The target was the Fe-S cluster assembly iron-binding protein IscA from *Romboutsia lituseburensis*, and the binder was an 80-residue minibinder.

Target sequence: MEILITQPAKAELDKLLKNSEHKYIRIVTKRESIFEKGRLDFTFDKKEDDDLLFKAEGYEIVINVKLAAQLQNLTISYGGLLSRDKFTVETDFGLFKY

Starting binder sequence: LFNPAEFMKMLKGASIEELTMILNDLQRQRESTIRQLSAVRNGDDSAEDKKQKILILETRLEIVNDAIAMVEAALREKSQ

Folding the sequences together gives this model.
């Protein structure tokens, strides 16, 4: 699994981590409606026993092993024309793809 | 993302043709996962990196195998 973090996202993550009691970035699933396919988000959290730890671009990222098994690549970005002042967590969904 | 309850609901609503297409895709994903496991086991990664990659791929294989079993069961029900 490769984890990419854009420069705008790094700048914003550094600000948030200064004020966080937790140092790990946890990737989580997010559902906004009953028909929305699994979306990704993140939170700041502790590491649990069934997490995998990834060190990417100076950050420590934790992902539950069952979630990590369904991801192929991960991109954390911030901003953009349609995502002003928001993080976006995207993946190449790999479980049902090559 | 894989959720067993939601997957089962989708399978109950699927035709035999749709179930067959899903099964074929899952079997291709299983084969790809097995090839990736072999490549990691035979590769040049450190022992620690291999452990993590193997755990991910073995977990993926478990999920795919569970999904295959569910589709096969659904196909048996519709073939009666």
């Amino acid at each position: 699994m490769e984890i990419l973090i854009t420069q705008p996202a790094k700048a914003e993550l550094d600000k948030l981590l200064k004020n966080s009691e937790h140092k790990y970035i946890r990737i989580v699933t997010k559902r906004e409606s009953i028909f929305e396919k699994g979306r990704l988000d993140f939170t700041f959290d502790k590491k649990e026993d069934d997490d995998l730890l990834f060190k990417a671009e100076g950050y420590e990222i934790v992902i539950n092993v069952k979630l990590a098994a369904q991801l192929q690549n991960l991109t954390i970005s911030y901003g953009g024309l349609l995502s002003r002042d928001k993080f976006t967590v995207e993946t190449d969904f790999g479980l049902f793809k090559y | 993302l894989f959720n067993p309850a939601e997957f089962m609901k989708m399978l109950k609503g699927a035709s035999i043709e749709e179930l067959t297409m899903i099964l074929n895709d899952l079997q291709r994903q299983r084969e790809s996962t097995i090839r990736q496991l072999s490549a990691v086991r035979n590769g040049d990664d450190s022992a620690e990196d291999k452990k993590q990659k193997i755990l991910i791929l073995e977990t993926r294989l478990e999920i795919v195998n569970d999904a295959i079993a569910m589709v096969e069961a659904a196909l048996r029900e519709k073939s009666q």

No binding experiment supports anything reported here: the structures and the outcomes alike were computed, not measured.

The first mutant carried one swap, leucine 1 to asparagine. Leu1 sat in the binder's N-terminal loop and rested against Thr29, Gly38 and Leu67 of the target. As far as binding the target went, the swap was predicted to be neutral, and the starting design remained the running best. Asn1 made only light contact with target Thr29, Leu67, Gln70 and Phe96. The loop end probably contributed little, so exchanging a greasy side chain for a polar one cost little.

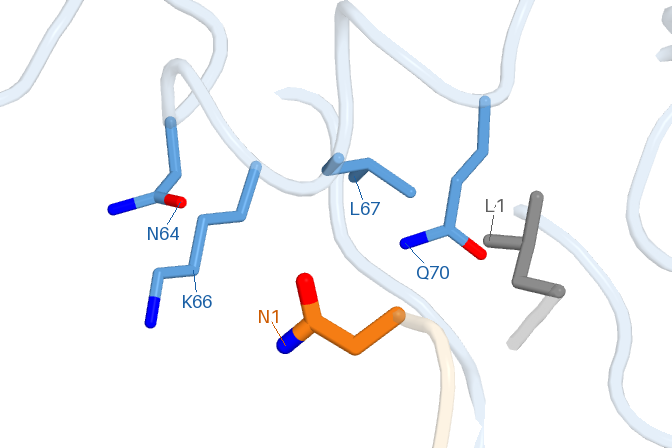
Leucine 1 to asparagine, with the old binder laid onto the new pose: old side chain gray, new one orange, and target residues Asn64, Lys66, Leu67 and Gln70 blue. In every panel, a dashed line is a polar contact in that particular model; the text goes by what most predictions agree on, which may be fewer bonds.

The second mutant took glutamic acid 6 to glutamine. Glu6, in helix 1, had no lasting contact with the target. Set against the running best, the mutant was ranked equivalent by the prediction, and it was not carried forward. Gln6 found no lasting contact either, so removing the negative charge probably had nothing on the target to act upon.

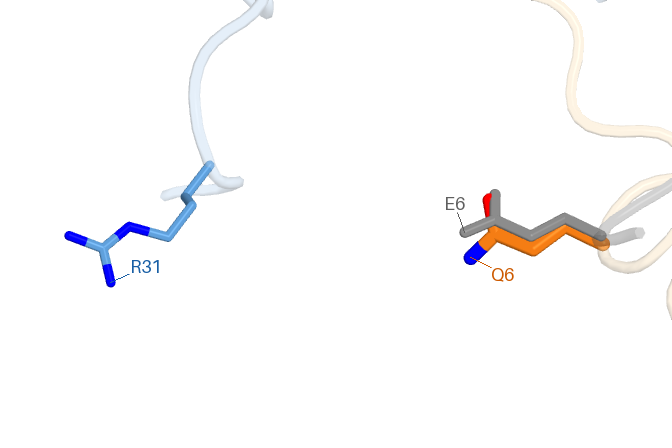
Glutamic acid 6 to glutamine, with target residue Arg31.

The third mutant changed isoleucine 56 to leucine. Ile56 lay in helix 3 and packed against target Leu52 and Phe54. In silico, the variant's affinity improved over the running best, and it became the new running best. Leu56 kept Leu52 but exchanged Phe54 for Ala68 and Ala69, and the neighbouring Gln52 gained a hydrogen bond to the backbone of target Leu53. Leucine, equal in size but differently branched, probably fitted the small alanines better.

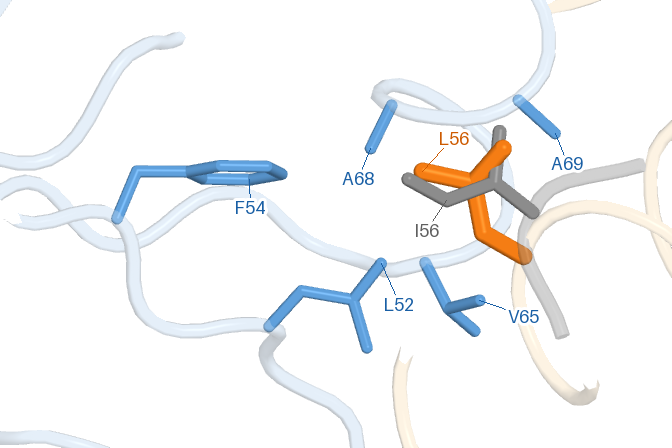
Isoleucine 56 to leucine, with target residues Leu52, Phe54, Val65, Ala68 and Ala69.

Leucine 1 to asparagine was then repeated on this new background, where Leu1 touched only target Leu67. Honestly, the mutant looked like a wash in the predictions, and the running best stood. Asn1 again made only light contacts, with Thr29, Asn64, Lys66, Leu67 and Gln70. The same tolerance on two backgrounds suggests that this position asked for little.

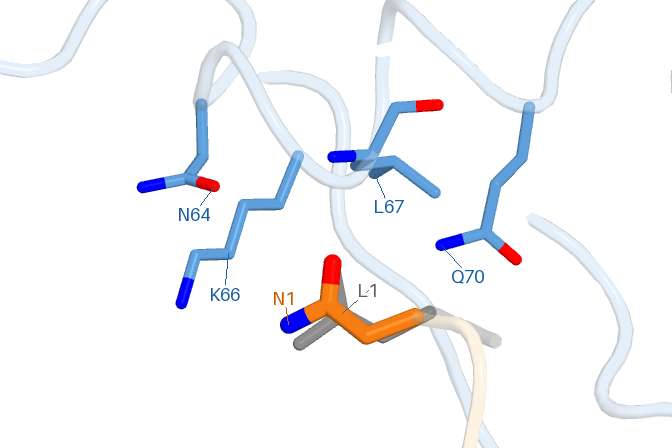
Leucine 1 to asparagine on the later background, with target residues Asn64, Lys66, Leu67 and Gln70.

The next mutant returned to position 6, now with glutamic acid 6 to leucine; Glu6 still had no lasting target contact. The variant's predicted binding to the target paralleled that of the running best, which was kept. Leu6 gained no lasting contact of its own, which probably explains why the change from charged to hydrophobic made no difference.

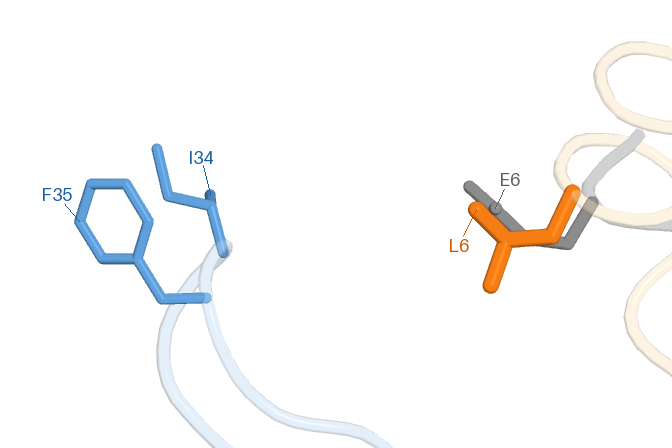
Glutamic acid 6 to leucine, with target residues Ile34 and Phe35.

Four swaps came together in the following mutant: phenylalanine 7 to tyrosine, leucine 55 to aspartic acid, arginine 60 to isoleucine and isoleucine 63 to phenylalanine. Phe7 and Ile63 had packed on target Phe96, and Leu55 on Val65. Arg60 had packed on Ala69 and Leu95 while its side chain hydrogen-bonded to the backbone of Ala69 and Leu71. As far as binding the target went, the combination was predicted to be detrimental, and it was dropped. Phe63 gained contacts with Ala69, Gln70 and Leu95, but Tyr7 and Asp55 kept only faint ones, and Ile60 lost both hydrogen bonds. A charged aspartate facing a valine is a plausible contributor, though no swap can be blamed singly.

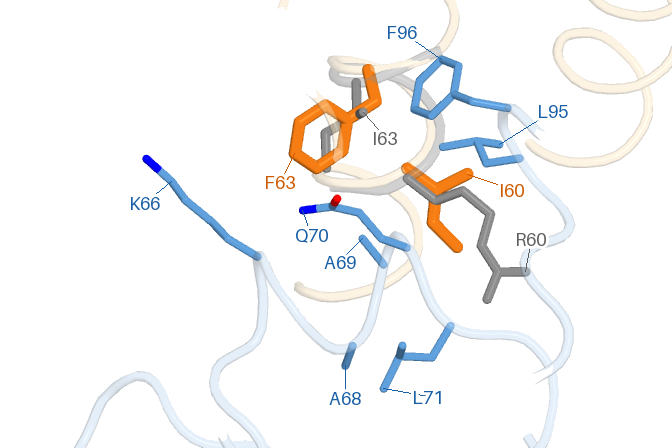
Isoleucine 63 to phenylalanine and arginine 60 to isoleucine, with target residues Lys66, Ala68, Ala69, Gln70, Leu71, Leu95 and Phe96.

Another fourfold mutant combined leucine 1 to asparagine, glutamic acid 6 to leucine, lysine 9 to alanine and leucine 56 to tyrosine. Leu1 had touched target Leu67, and Leu56 had packed on Leu52, Ala68 and Ala69; Glu6 and Lys9 had no lasting contacts. Compared with the running best, the mutant was ranked better by the prediction and replaced it. Tyr56 kept all three contacts and added a hydrogen bond to the backbone of target Leu71. Leu6 now packed on Phe35 and Glu36, and Phe7 and Leu26 both reached Tyr98. The tyrosine hydroxyl probably helped, but the four swaps were not separated here.

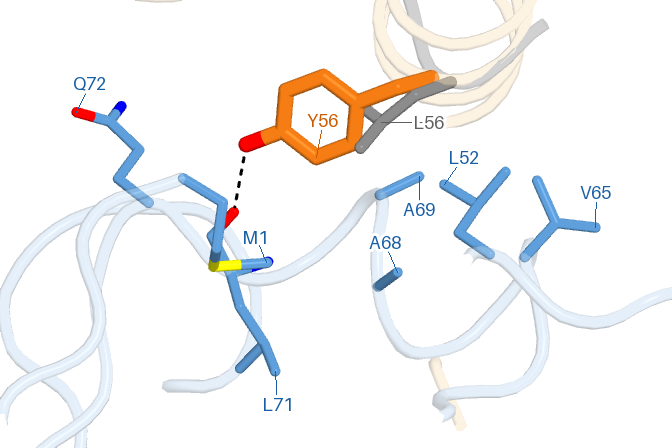
Leucine 56 to tyrosine, with target residues Met1, Leu52, Val65, Ala68, Ala69, Leu71 and Gln72.

The next mutant swapped tyrosine 56 to phenylalanine, removing only the hydroxyl that had bonded to the backbone of target Leu71. In silico, the variant's affinity declined greatly relative to the running best, and tyrosine was retained. Phe56 still packed on Leu52, Ala68 and Ala69, but the hydrogen bond was gone, and Arg60 lost its contact with Gln72. Since the ring stayed in place, the lost hydrogen bond is the likeliest reason.

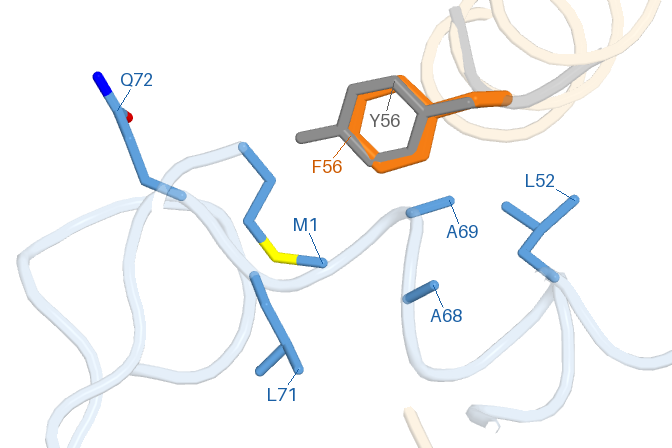
Tyrosine 56 to phenylalanine, with target residues Met1, Leu52, Ala68, Ala69, Leu71 and Gln72.

Leucine 6 to proline, methionine 10 to arginine, aspartic acid 25 to serine and leucine 26 to methionine were then made together. Leu6 had packed on target Phe35 and Glu36, and Leu26 on Tyr98, which Met10 only grazed. Asp25, in helix 2, had formed a salt bridge with Lys97 and a hydrogen bond with Tyr98. Honestly, the mutant looked like a large step backward in the predictions, and it was discarded. Arg10 packed on Tyr98 and Met26 added Leu95, but Ser25 and Pro6 made only weak contacts. Serine carries no charge to pair with Lys97, which probably hurt, although the other swaps may have shared in the loss.

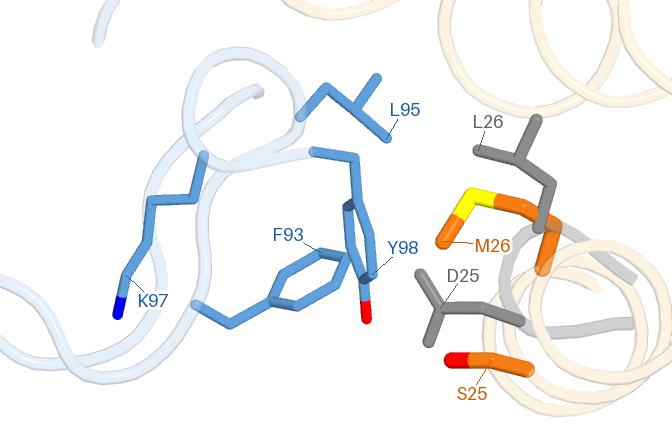
Leucine 26 to methionine and aspartic acid 25 to serine, with target residues Phe93, Leu95, Lys97 and Tyr98.

A single swap followed, isoleucine 22 to tryptophan. Ile22, in helix 2, had packed on target Tyr98. The variant's predicted binding to the target underperformed the running best by a wide margin, so isoleucine stayed. Trp22 had no lasting contact, while Asp25 lost its salt bridge with Lys97 and Leu26 lost Tyr98. The indole was probably too bulky for this spot.

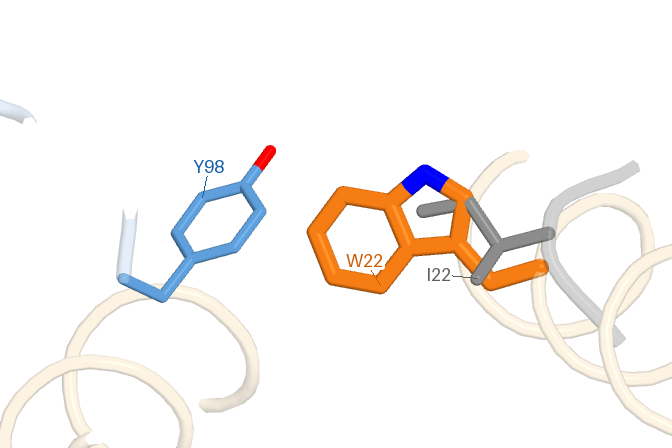
Isoleucine 22 to tryptophan, with target residue Tyr98.

Glutamine 52 to alanine came next. In helix 3, Gln52 had packed on target Leu52 and hydrogen-bonded through its side chain to the backbone of Leu53. As far as binding the target went, the swap was predicted to be strongly detrimental, and it was rejected. Ala52 only brushed Leu52, and Asp25 lost its contacts with Lys97 and Tyr98. Alanine is too short and nonpolar to replace the amide's hydrogen bond, a likely cause of the decline.

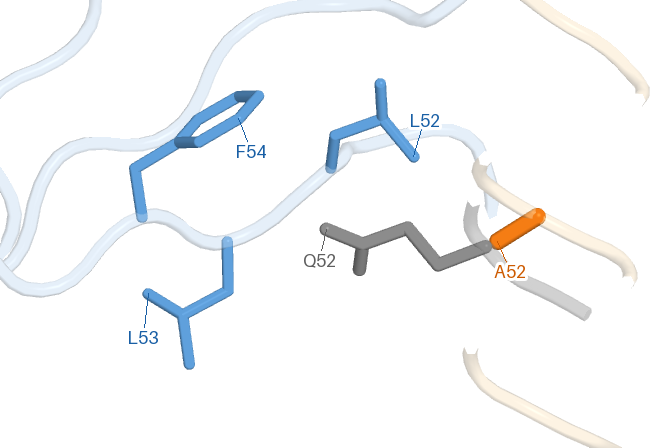
Glutamine 52 to alanine, with target residues Leu52, Leu53 and Phe54.

The next mutant swapped arginine 60 to serine. Arg60 had packed on target Ala69 and Gln72 and hydrogen-bonded to the backbone of Ala69 and Leu71. Against the running best, the mutant was ranked far worse by the prediction, and arginine remained. Ser60 kept the Ala69 contacts but lost Leu71 and Gln72, probably because its side chain was too short.

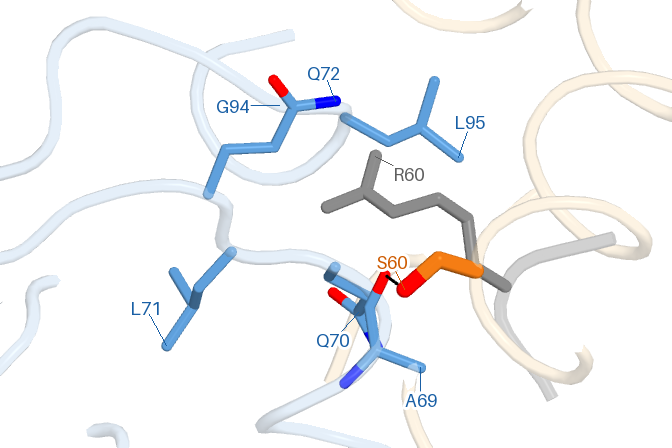
Arginine 60 to serine, with target residues Ala69, Gln70, Leu71, Gln72, Gly94 and Leu95.

Isoleucine 63 to methionine was tried on its own. Ile63, in helix 3, had packed on target Leu95. In silico, the variant's affinity improved over the running best, and the mutant took its place. Met63 held Leu95 and added Gln70, while Phe2 gained Leu95; Arg60 gave up its bond to Ala69 but kept the one to Leu71. Methionine's longer, more flexible chain probably allowed the wider reach.

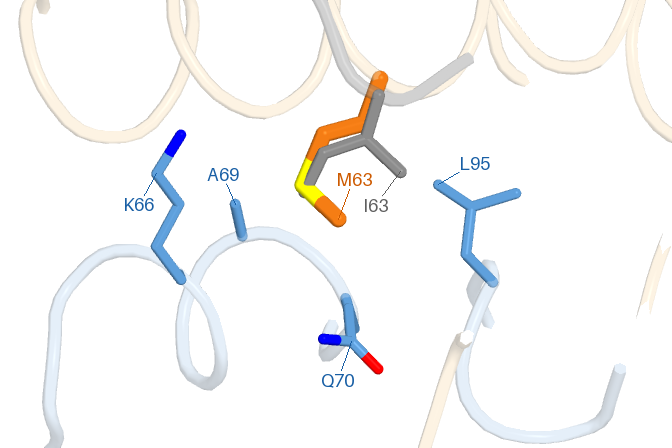
Isoleucine 63 to methionine, with target residues Lys66, Ala69, Gln70 and Leu95.

The next mutant joined phenylalanine 7 to leucine, glutamine 52 to arginine, leucine 55 to isoleucine and tyrosine 56 to phenylalanine. Phe7 had packed on target Tyr98, Leu55 on Val65, and Gln52 on Leu52 with its bond to the Leu53 backbone. Tyr56 had packed on Met1, Leu52, Ala68 and Ala69 and bonded to the Leu71 backbone. Honestly, the mutant looked like a major step backward in the predictions, and it was abandoned. The model did not settle on a trustworthy placement, so its contacts cannot explain the result. Losing the Tyr56 hydroxyl, costly by itself earlier, may have contributed.

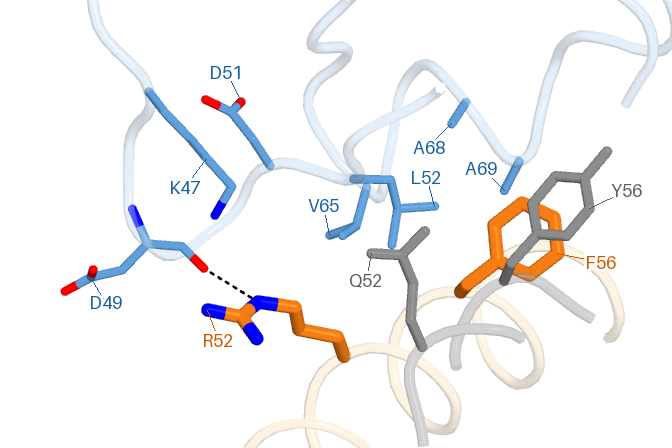
Tyrosine 56 to phenylalanine and glutamine 52 to arginine, with target residues Lys47, Asp49, Asp51, Leu52, Val65, Ala68 and Ala69.

Phenylalanine 7 to valine tested helix 1 alone, where Phe7 had packed on target Tyr98. The variant's predicted binding to the target fell far below that of the running best, and phenylalanine was kept. Val7 packed on Phe96 instead, and Phe2 lost its backbone hydrogen bond to Gln70. Valine probably offered too little surface, and no aromatic ring, to hold Tyr98.

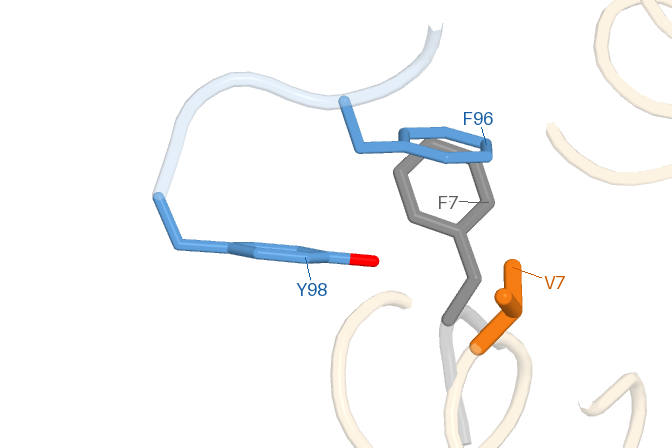
Phenylalanine 7 to valine, with target residues Phe96 and Tyr98.

Asparagine 1 to isoleucine, phenylalanine 2 to glutamine, phenylalanine 7 to methionine and leucine 26 to tyrosine were combined next. Asn1 had made light contacts with target Thr29, Arg31, Gln70 and Phe96. Phe2 had packed on Gln70, Leu95 and Tyr98 and hydrogen-bonded to Gln70 through its backbone; Phe7 and Leu26 had packed on Tyr98. As far as binding the target went, the combination was predicted to be severely detrimental, and it was not adopted. Ile1 and Tyr26 both packed on Tyr98, but Gln2 held only Phe96 and Met7 nothing lasting. Losing two aromatic side chains probably weakened this end, though the swaps cannot be ranked.

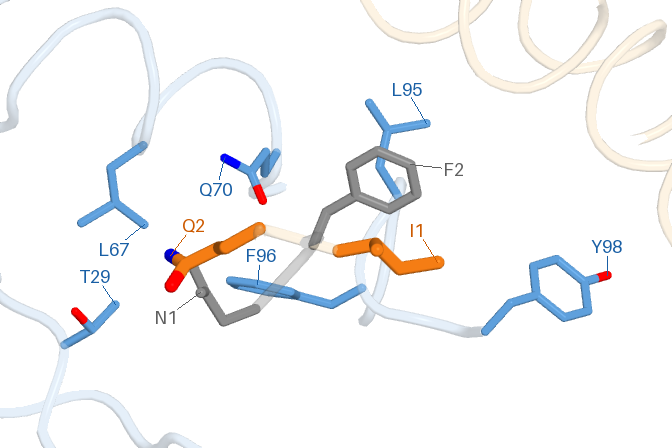
Asparagine 1 to isoleucine and phenylalanine 2 to glutamine, with the old binder laid onto the new pose and target residues Thr29, Leu67, Gln70, Leu95, Phe96 and Tyr98.

Arginine 60 to valine removed a side chain that had packed on target Ala69 and Gln72 and bonded to the Leu71 backbone. Compared with the running best, the mutant was ranked far worse by the prediction, and arginine was kept. Val60 still packed on Ala69 but lost Gln72 and the hydrogen bond, which a hydrocarbon side chain cannot make.

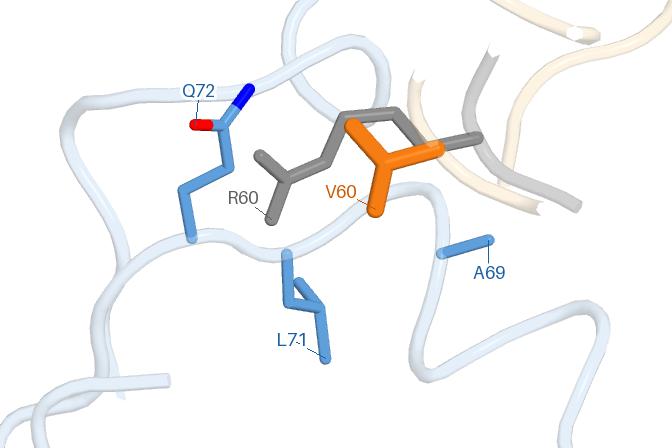
Arginine 60 to valine, with target residues Ala69, Leu71 and Gln72.

The overall best was therefore the mutant that had gained methionine 63. It differed from the start by Asn1, Leu6, Ala9, Tyr56 and Met63, and was predicted to bind far better.

Final binder sequence: NFNPALFMAMLKGASIEELTMILNDLQRQRESTIRQLSAVRNGDDSAEDKKQKILYLETRLEMVNDAIAMVEAALREKSQ

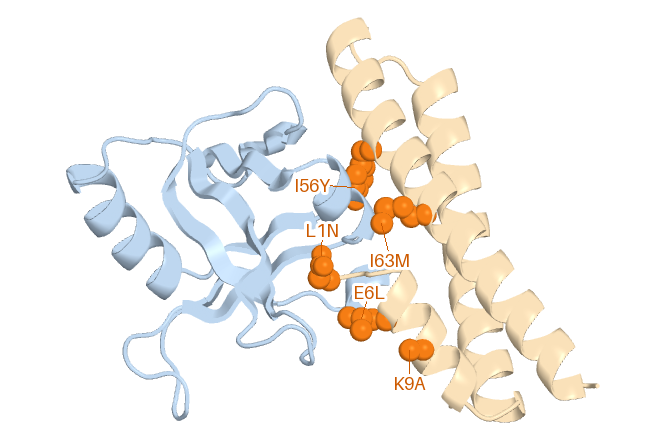
The whole final complex, target pale blue and binder pale orange, with the side chains that differ from the start as orange spheres.

Taken together, the predictions favored a binder whose helix 3 combined hydrophobic packing with side-chain hydrogen bonds to the target's backbone. Position 56 wanted a tyrosine, whose ring covered Leu52, Ala68 and Ala69 and whose hydroxyl reached Leu71. Position 60 wanted an arginine, since serine and valine each failed alone and both lost the Leu71 bond. Position 52 wanted glutamine rather than alanine, for its bond to Leu53. Position 63 favored a flexible methionine over isoleucine; phenylalanine there appeared only in a poor combination and remains unjudged.

Around the target's Tyr98, the predictions favored phenylalanine at position 7 over valine, and isoleucine at position 22 over a bulky tryptophan. Aspartate 25, facing Lys97, and Phe2, near Gln70 and Leu95, also seemed worth keeping, but they were changed only alongside other residues. The same doubt covers Leu55 against Val65, where a charged replacement looked unwise. Positions 1 and 6 tolerated the single swaps tried before the tyrosine arrived, and alanine 9 was never tested alone. What the predictions most clearly advised against was trimming away the polar groups that reached the target's backbone, even where the hydrophobic packing survived.